Side-chain substitutions in a minibinder against an Alicyclobacillus NAD-binding protein

The target was an NAD-binding protein from Alicyclobacillus, or possibly one domain of it. Its site combined a largely hydrophobic helical surface with neighbouring loops and charged edges.

Target sequence: MPKLLIAAFGKESLTYVRRARQLGLHVRVLDCVDAYHVRLLQWFGDDLLQVHGRRNQVREKVAVEHFDVAIVHEDENFVKTALITQSLREAGIPQVMVVTRDAVRKSVYRRCGAHQVIVANSVDQAWMKLHTSLPSYVTA

Starting 64-residue minibinder: MSKSKEEREFEKEKRLFKALQALLSFLVAAIRSGKFSDEELEDLAEEAVDLMKEMGNFSFLRDY

This is the structural model for those sequences.
């Protein structure tokens, strides 16, 4: 069962989780920013990977769970998004995908550790572009 | 008046965050300009990644 980490802190996380579960993926939601914790806990409960702390702790706790793929949805804070992306790469996730609205930032995220960057103006458009890159059970 | 250990550590992480912000902002501007080679852009990106690697104690929980 492929294991997916979602680093998305707004309503887009609901769409990513729902859609990924429909594909049969095992999903965890990264909870590392206090401003979003209460909302994420209400939405996802035990599916949260709760990390309250430093970048090293994010890396360590993510690494022990052996994720196959991550989706990072760009946050208002570009620099924190880049730090999360690099932290997940350092944690050994073999496929880190970043979703951004800004085509120029695509090159930045790629150079900062993203394996794939999706430029999209909505979560639905992002999902249409990225879901074919996700692991599946059966390939002919 | 001397700052507490926690205040000094926060100020260090704030300086590193601001440095990273400046470097990534410059990288965006360099890409937009179209005046930088791939090698130059890669060198800038390597500096940014190296800085991120030094930010192990950076806290996502804090506002800078």
């Amino acid at each position: 069962m492929p294991k997916l980490l979602i680093a998305a802190f707004g309503k887009e996380s609901l769409t990513y989780v729902r859609r990924a579960r429909q594909l049969g993926l095992h999903v965890r939601v990264l909870d590392c920013v206090d401003a979003y914790h209460v909302r994420l806990l209400q939405w996802f409960g035990d599916d949260l990977l709760q990390v309250h702390g430093r970048r090293n702790q994010v890396r360590e706790k993510v690494a022990v769970e052996h994720f196959d793929v991550a989706i990072v949805h760009e946050d208002e804070n570009f620099v924190k998004t880049a730090l999360i992306t690099q932290s997940l790469r350092e944690a050994g996730i073999p496929q880190v995908m970043v979703v951004t609205r800004d085509a120029v930032r695509k090159s930045v995220y790629r150079r900062c550790g993203a394996h794939q960057v999706i430029v999209a103006n909505s979560v639905d458009q992002a999902w249409m572009k990225l879901h074919t890159s996700l692991p599946s059970y059966v390939t002919a | 008046m001397s700052k507490s250990k926690e205040e000094r550590e926060f100020e260090k992480e704030k300086r590193l965050f601001k440095a990273l912000q400046a470097l990534l902002s410059f990288l965006v501007a360099a890409i937009r300009s179209g005046k930088f080679s791939d090698e130059e852009l890669e060198d800038l990106a390597e500096e940014a990644v190296d800085l991120m690697k030094e930010m192990g104690n950076f806290s996502f929980l804090r506002d800078y």

The binder's first helix lay against target Phe78, Val79, Val104 and Val108, its second reached target Arg111, and its C-terminal loop ran past target Arg55, Lys80 and Leu83. All structures and effects described here are model predictions, untested by experiment. Each design was compared with the template, the best sequence up to that point. Residues belong to the binder unless marked as the target's.

1. Lys53→Asn + Phe58→Trp changed a lysine at the interface rim and a loop ring resting on target Lys80 and Leu83. The pair was expected to reduce affinity. Asn53 hydrogen-bonded to target Gln86, but Trp58 left target Lys80 and Gly56 lost its backbone bond to target Asn56, suggesting that the larger ring disturbed the loop.

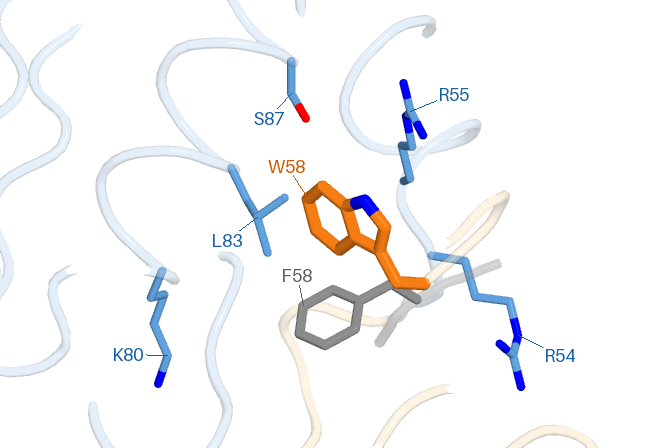
Phe58→Trp, with the old side chain gray, the new one orange, and target residues including Arg55, Lys80 and Leu83 blue. In every panel, a dashed line is a polar contact in that particular model; the text counts only contacts that most of the models share.

2. Leu24→Ala + Glu42→Val replaced a leucine lying against target Phe78 and Val79 and an acid salt-bridged to target Arg111. A large reduction in affinity was expected. No reliable binding arrangement emerged, plausibly because hydrophobic bulk and a charge pair disappeared together.

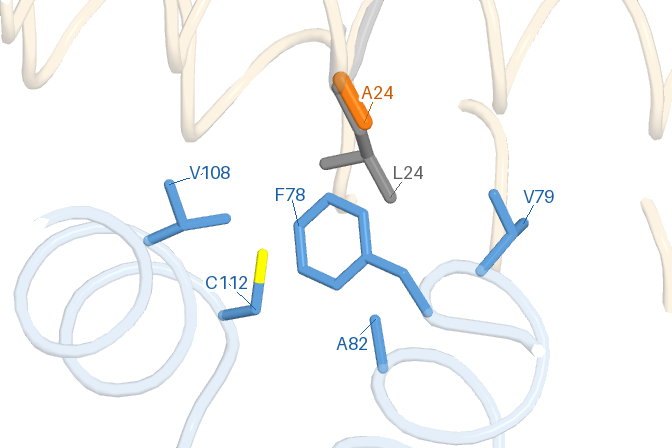
Leu24→Ala beside target Phe78, Val79 and Ala82.

3. Leu24→Trp + Glu42→Ile altered the same two contacts. Expected affinity fell sharply, and the binder could not be placed with confidence. Position 24 may need a medium-sized side chain, although losing the acid could explain both results.

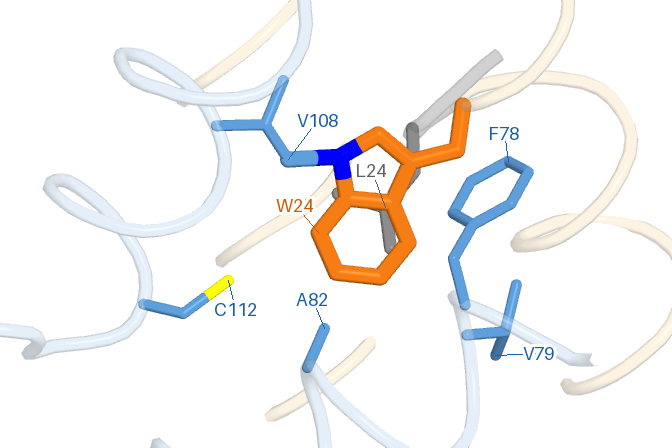
Leu24→Trp near target Phe78, Val79 and Val108.

4. Ile31→Met + Met55→Tyr exchanged residues touching target Val104 and Leu83, respectively. Affinity was expected to stay about the same, so the template remained. Met31 kept its predecessor's contact, while Tyr55 found no steady partner. New contacts from Phe17 and Val49 may have offset packing lost at Leu20 and Met52.

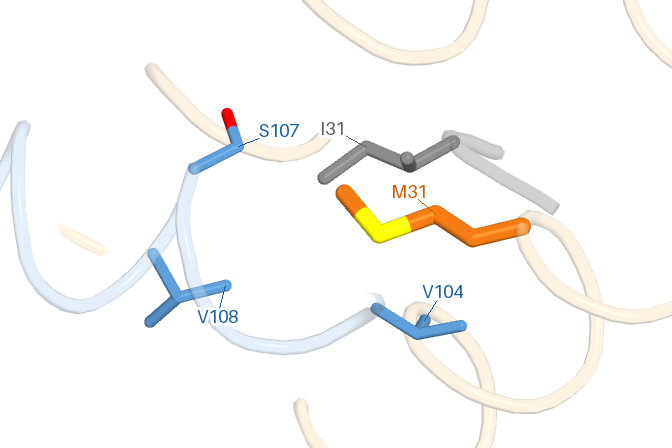
Ile31→Met with target Val104, Ser107 and Val108.

5. Ile31→Ala + Lys53→Arg shortened the side chain on target Val104 and replaced a lysine that grazed target Glu90. Expected affinity was essentially unchanged. Ala31 scarcely reached the target, whereas Arg53 formed a salt bridge with target Glu90. Either the effects cancelled or neither mattered much.

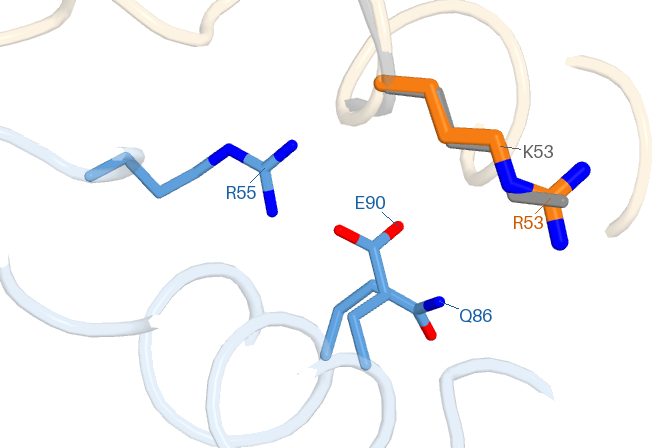
Lys53→Arg near target Arg55, Gln86 and Glu90.

6. Asn57→Trp + Phe58→His changed a residue skimming target Arg54 and Asn56, along with the ring on target Lys80 and Leu83. This was expected to reduce affinity greatly, and it yielded no dependable complex. The more polar histidine may have covered that surface poorly, or tryptophan may have crowded the loop.

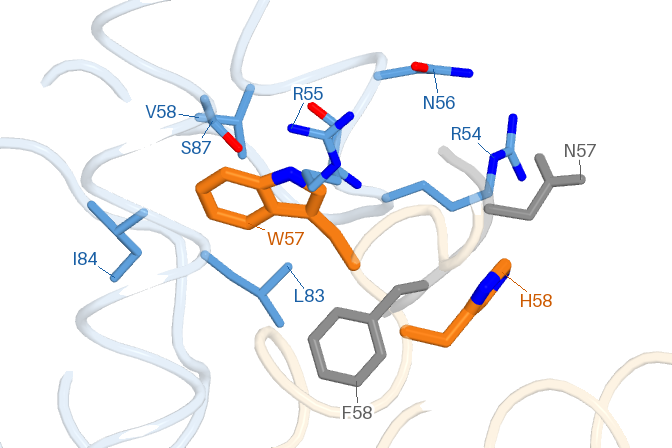
Asn57→Trp + Phe58→His among target Arg54, Arg55, Asn56 and Leu83.

7. Leu27→His + Val28→Ile altered neighbours contacting target Val108 and Phe78, respectively. Reduced affinity was expected. Both contacts survived, and Ile28 also reached target Val104 and Arg105. Placing polar histidine against a valine perhaps cost more than the added packing returned.

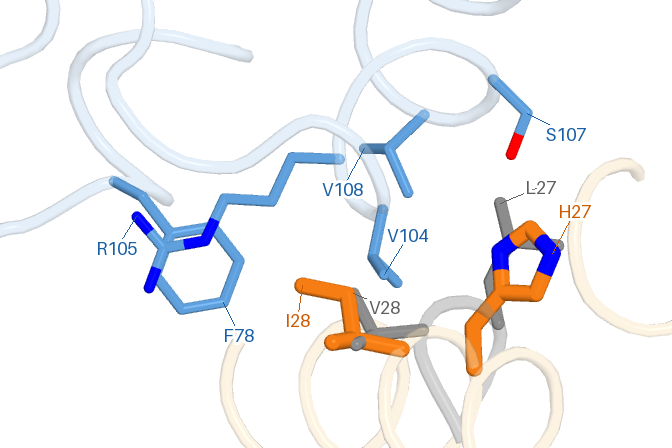
Leu27→His + Val28→Ile facing target Phe78, Val104 and Val108.

8. Gly56→His + Leu61→Arg replaced a glycine backbone-bonded to target Asn56 and a leucine against target Val33, Asp34, His52 and Gly53. Expected affinity held level. His56 preserved the backbone bond, while Arg61 exchanged some packing for a salt bridge with target Asp34, apparently an even trade.

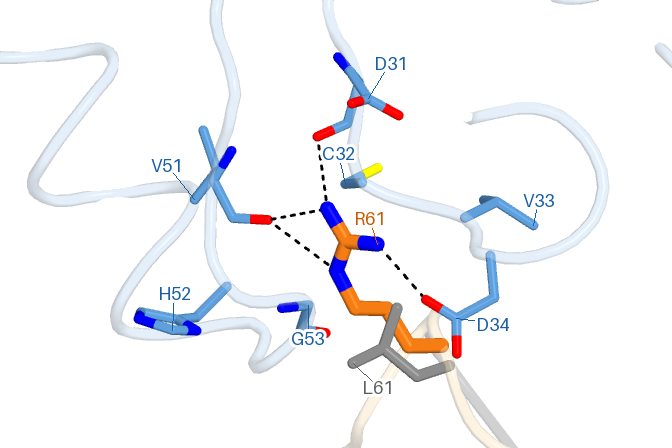
Leu61→Arg beside target Val33, Asp34, His52 and Gly53.

9. Glu42→Asp + Arg62→Lys shortened the acid paired with target Arg111 and changed a residue whose backbone bonded to target Lys80. The design was expected to enhance affinity and became the template. Asp42 kept the salt bridge, while Lys62 only brushed the target. The binder shifted, gaining a bond from Ser59 to target Gly53 but losing backbone bonds to target Arg55 and Asn56. These mixed changes did not clearly explain the gain.

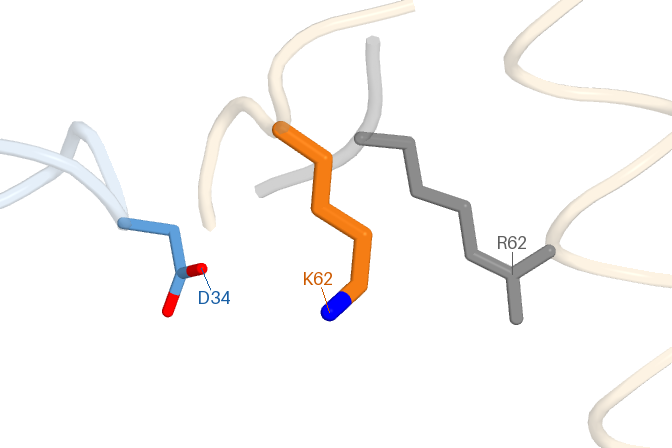
Arg62→Lys near target Asp34.

10. Glu6→Trp + Leu27→Phe changed a residue with no steady partner and the leucine on target Val108. Together they were expected to reduce affinity. Trp6 stayed off the interface, and Phe27 additionally touched target Arg111, but Phe17 and Phe60 lost contacts. The bulkier ring at 27 may have compromised the fit elsewhere.

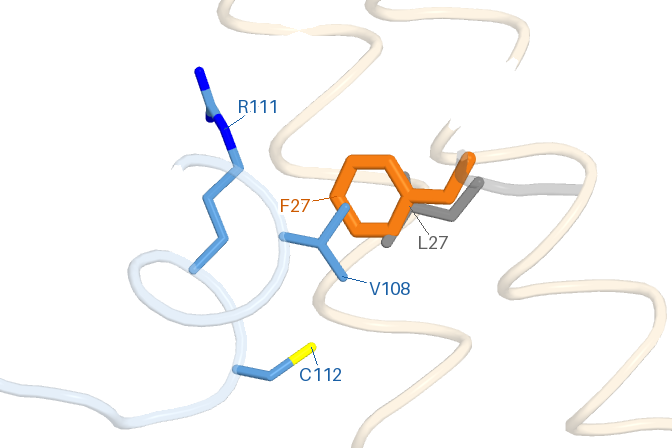
Leu27→Phe with target Val108, Arg111 and Cys112.

11. Lys5→Tyr + Leu20→Arg replaced a lysine lacking stable contacts and a leucine on target Val79. Affinity was expected to drop steeply, and no convincing bound structure was found. Putting a charge against that hydrophobic surface was the likelier cause.

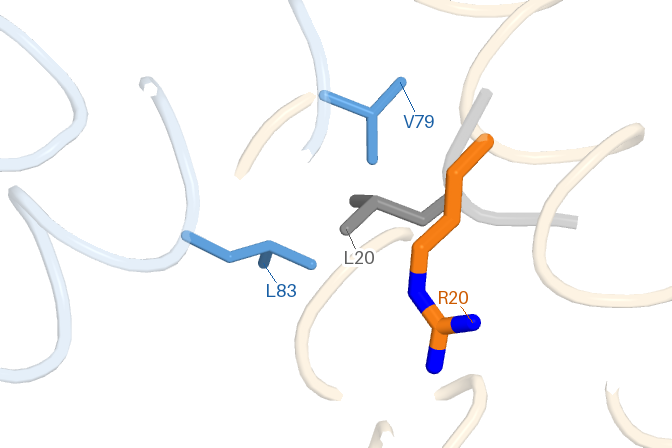
Leu20→Arg beside target Val79 and Leu83.

12. Ile31→Phe + Asn57→Ser altered residues contacting target Val104 and Gln57, respectively. Expected affinity declined. Phe31 lay instead on target Ser107, Val108 and Arg111, Ser57 switched to target Arg54, and Phe60 and Leu61 lost contacts. Either the larger ring or a loosened loop could have been responsible.

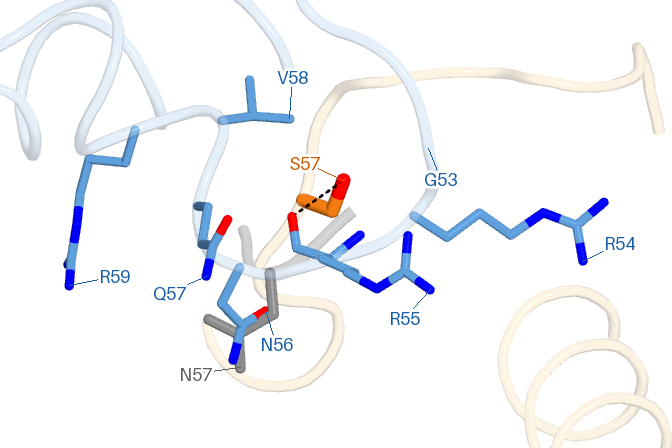
Asn57→Ser near target Arg54, Asn56 and Gln57.

13. Leu27→Arg + Ala45→Tyr enlarged residues resting on target Val108 and Arg111, respectively. The combination was expected to reduce affinity severely. Both new side chains hydrogen-bonded to target Ser107, and Tyr45 took over the packing on target Val108 as the binder shifted. Charge and crowding probably outweighed the new bonds.

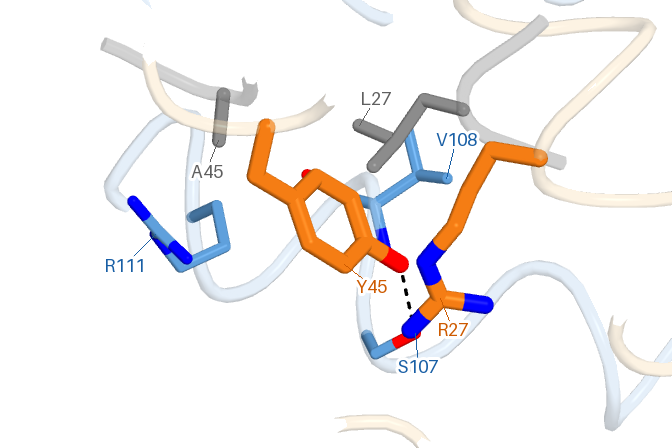
Leu27→Arg + Ala45→Tyr around target Ser107, Val108 and Arg111.

14. Glu9→Gln + Leu41→Glu changed an acid without a steady contact and a leucine against target Arg111. Affinity was expected to decrease. Gln9 remained unengaged, Glu41 hardly touched the arginine, and the binder moved. Nonpolar packing was apparently surrendered with no salt bridge in return, a reminder that nearby opposite charges need not pair.

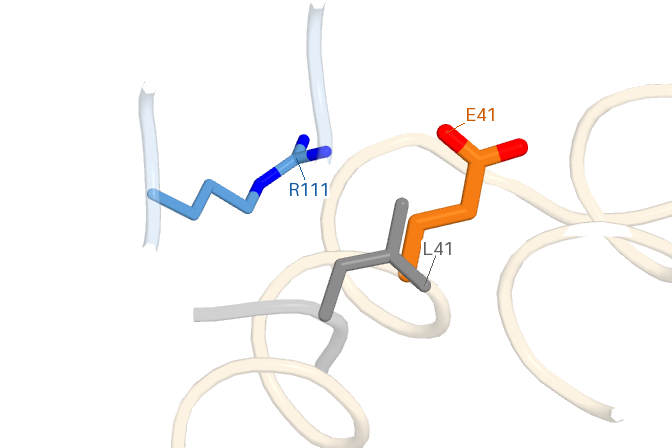
Leu41→Glu beside target Arg111.

15. Ser59→Asn + Leu61→Asn replaced the serine bonded to target Gly53 and a leucine that now lay against target Val33, Lys80, Leu83 and Ile84. Enhanced affinity was expected, making this the new template. Asn59 made only glancing contacts, while Asn61 hydrogen-bonded to the backbone of target Asp34. The binder shifted, and the backbones of Met52 and Met55 bonded to target Arg55, so the benefit may have come from reseating the loop.

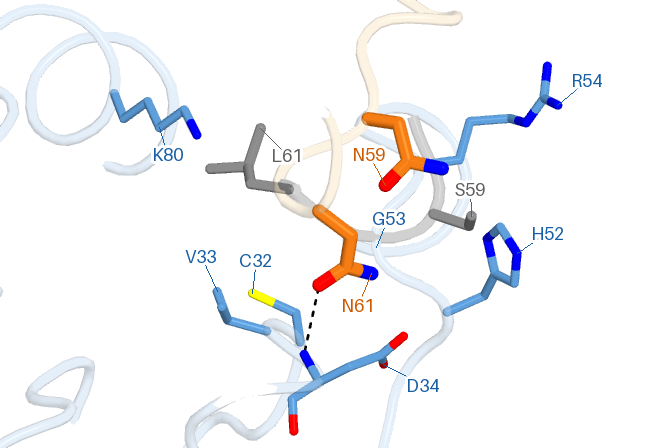
Ser59→Asn + Leu61→Asn near target Asp34, Gly53 and Lys80.

16. Gly56→Asp + Lys62→Gln changed residues whose backbones bonded to target Asn56 and Lys80, respectively. Expected affinity was about the same, and the template was kept. Both residues retained those partners, and Asp56 added salt bridges with target Arg55 and Arg59. Competition from water may have left these charge pairs worth little.

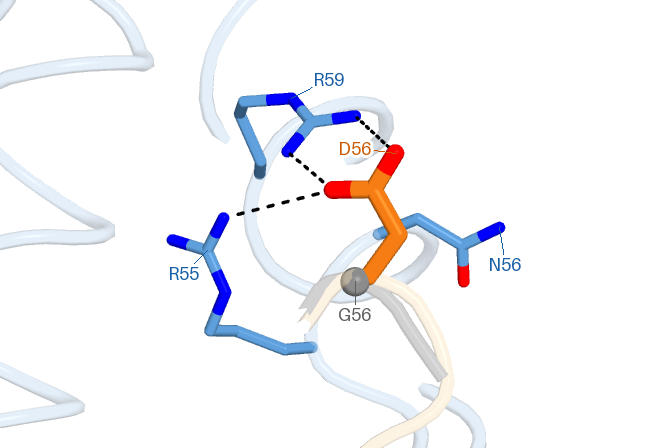
Gly56→Asp with target Arg55, Asn56 and Arg59.

17. Leu20→Ile + Lys62→Arg altered a leucine spanning target Val79 and Leu83 and the lysine backbone-bonded to target Lys80. The pair was expected to reduce affinity greatly. Arg62 kept its bond, but Ile20 and Met55 both lost target Leu83. Since earlier templates had accommodated Arg62 or Lys62, isoleucine's branching near the backbone seemed the likelier cause.

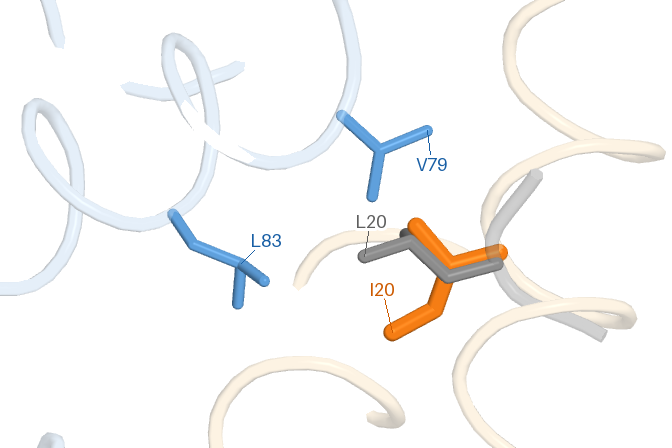
Leu20→Ile beside target Val79 and Leu83.

The best overall was design 15, which carried Glu42→Asp + Ser59→Asn + Leu61→Asn + Arg62→Lys and was expected to enhance affinity greatly over the start.

Final sequence: MSKSKEEREFEKEKRLFKALQALLSFLVAAIRSGKFSDEELDDLAEEAVDLMKEMGNFNFNKDY

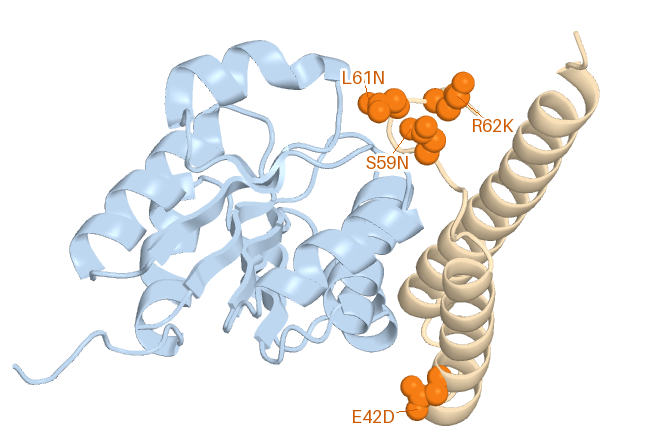
The final complex, with the target pale blue, the binder pale orange, and side chains differing from the start as orange spheres.

Because substitutions came in pairs, preferences at single positions remained inferences. The predictions favored keeping leucines at 20, 24 and 27 against target Phe78, Val79, Leu83 and Val108. Around target Arg111, they favored nonpolar Leu41, small Ala45 and an acid at 42. Phe58 appeared to suit target Lys80 and Leu83, while Met52 and Phe60 packed broadly nearby but were never varied. The preferred loop carried asparagines at 59 and 61 and lysine at 62, and was held by backbone hydrogen bonds as well as its aromatic rings. Positions 31 and 56 tolerated some variety.

The predictions argued against charged or polar residues on the hydrophobic patch, reshaping its leucines or Phe58, enlarging Ala45, and removing the acid at 42. Designs that added salt bridges at the rim brought no expected gain in affinity, so the predictions favored preserving the hydrophobic fit and the loop's seating over simply adding contacts.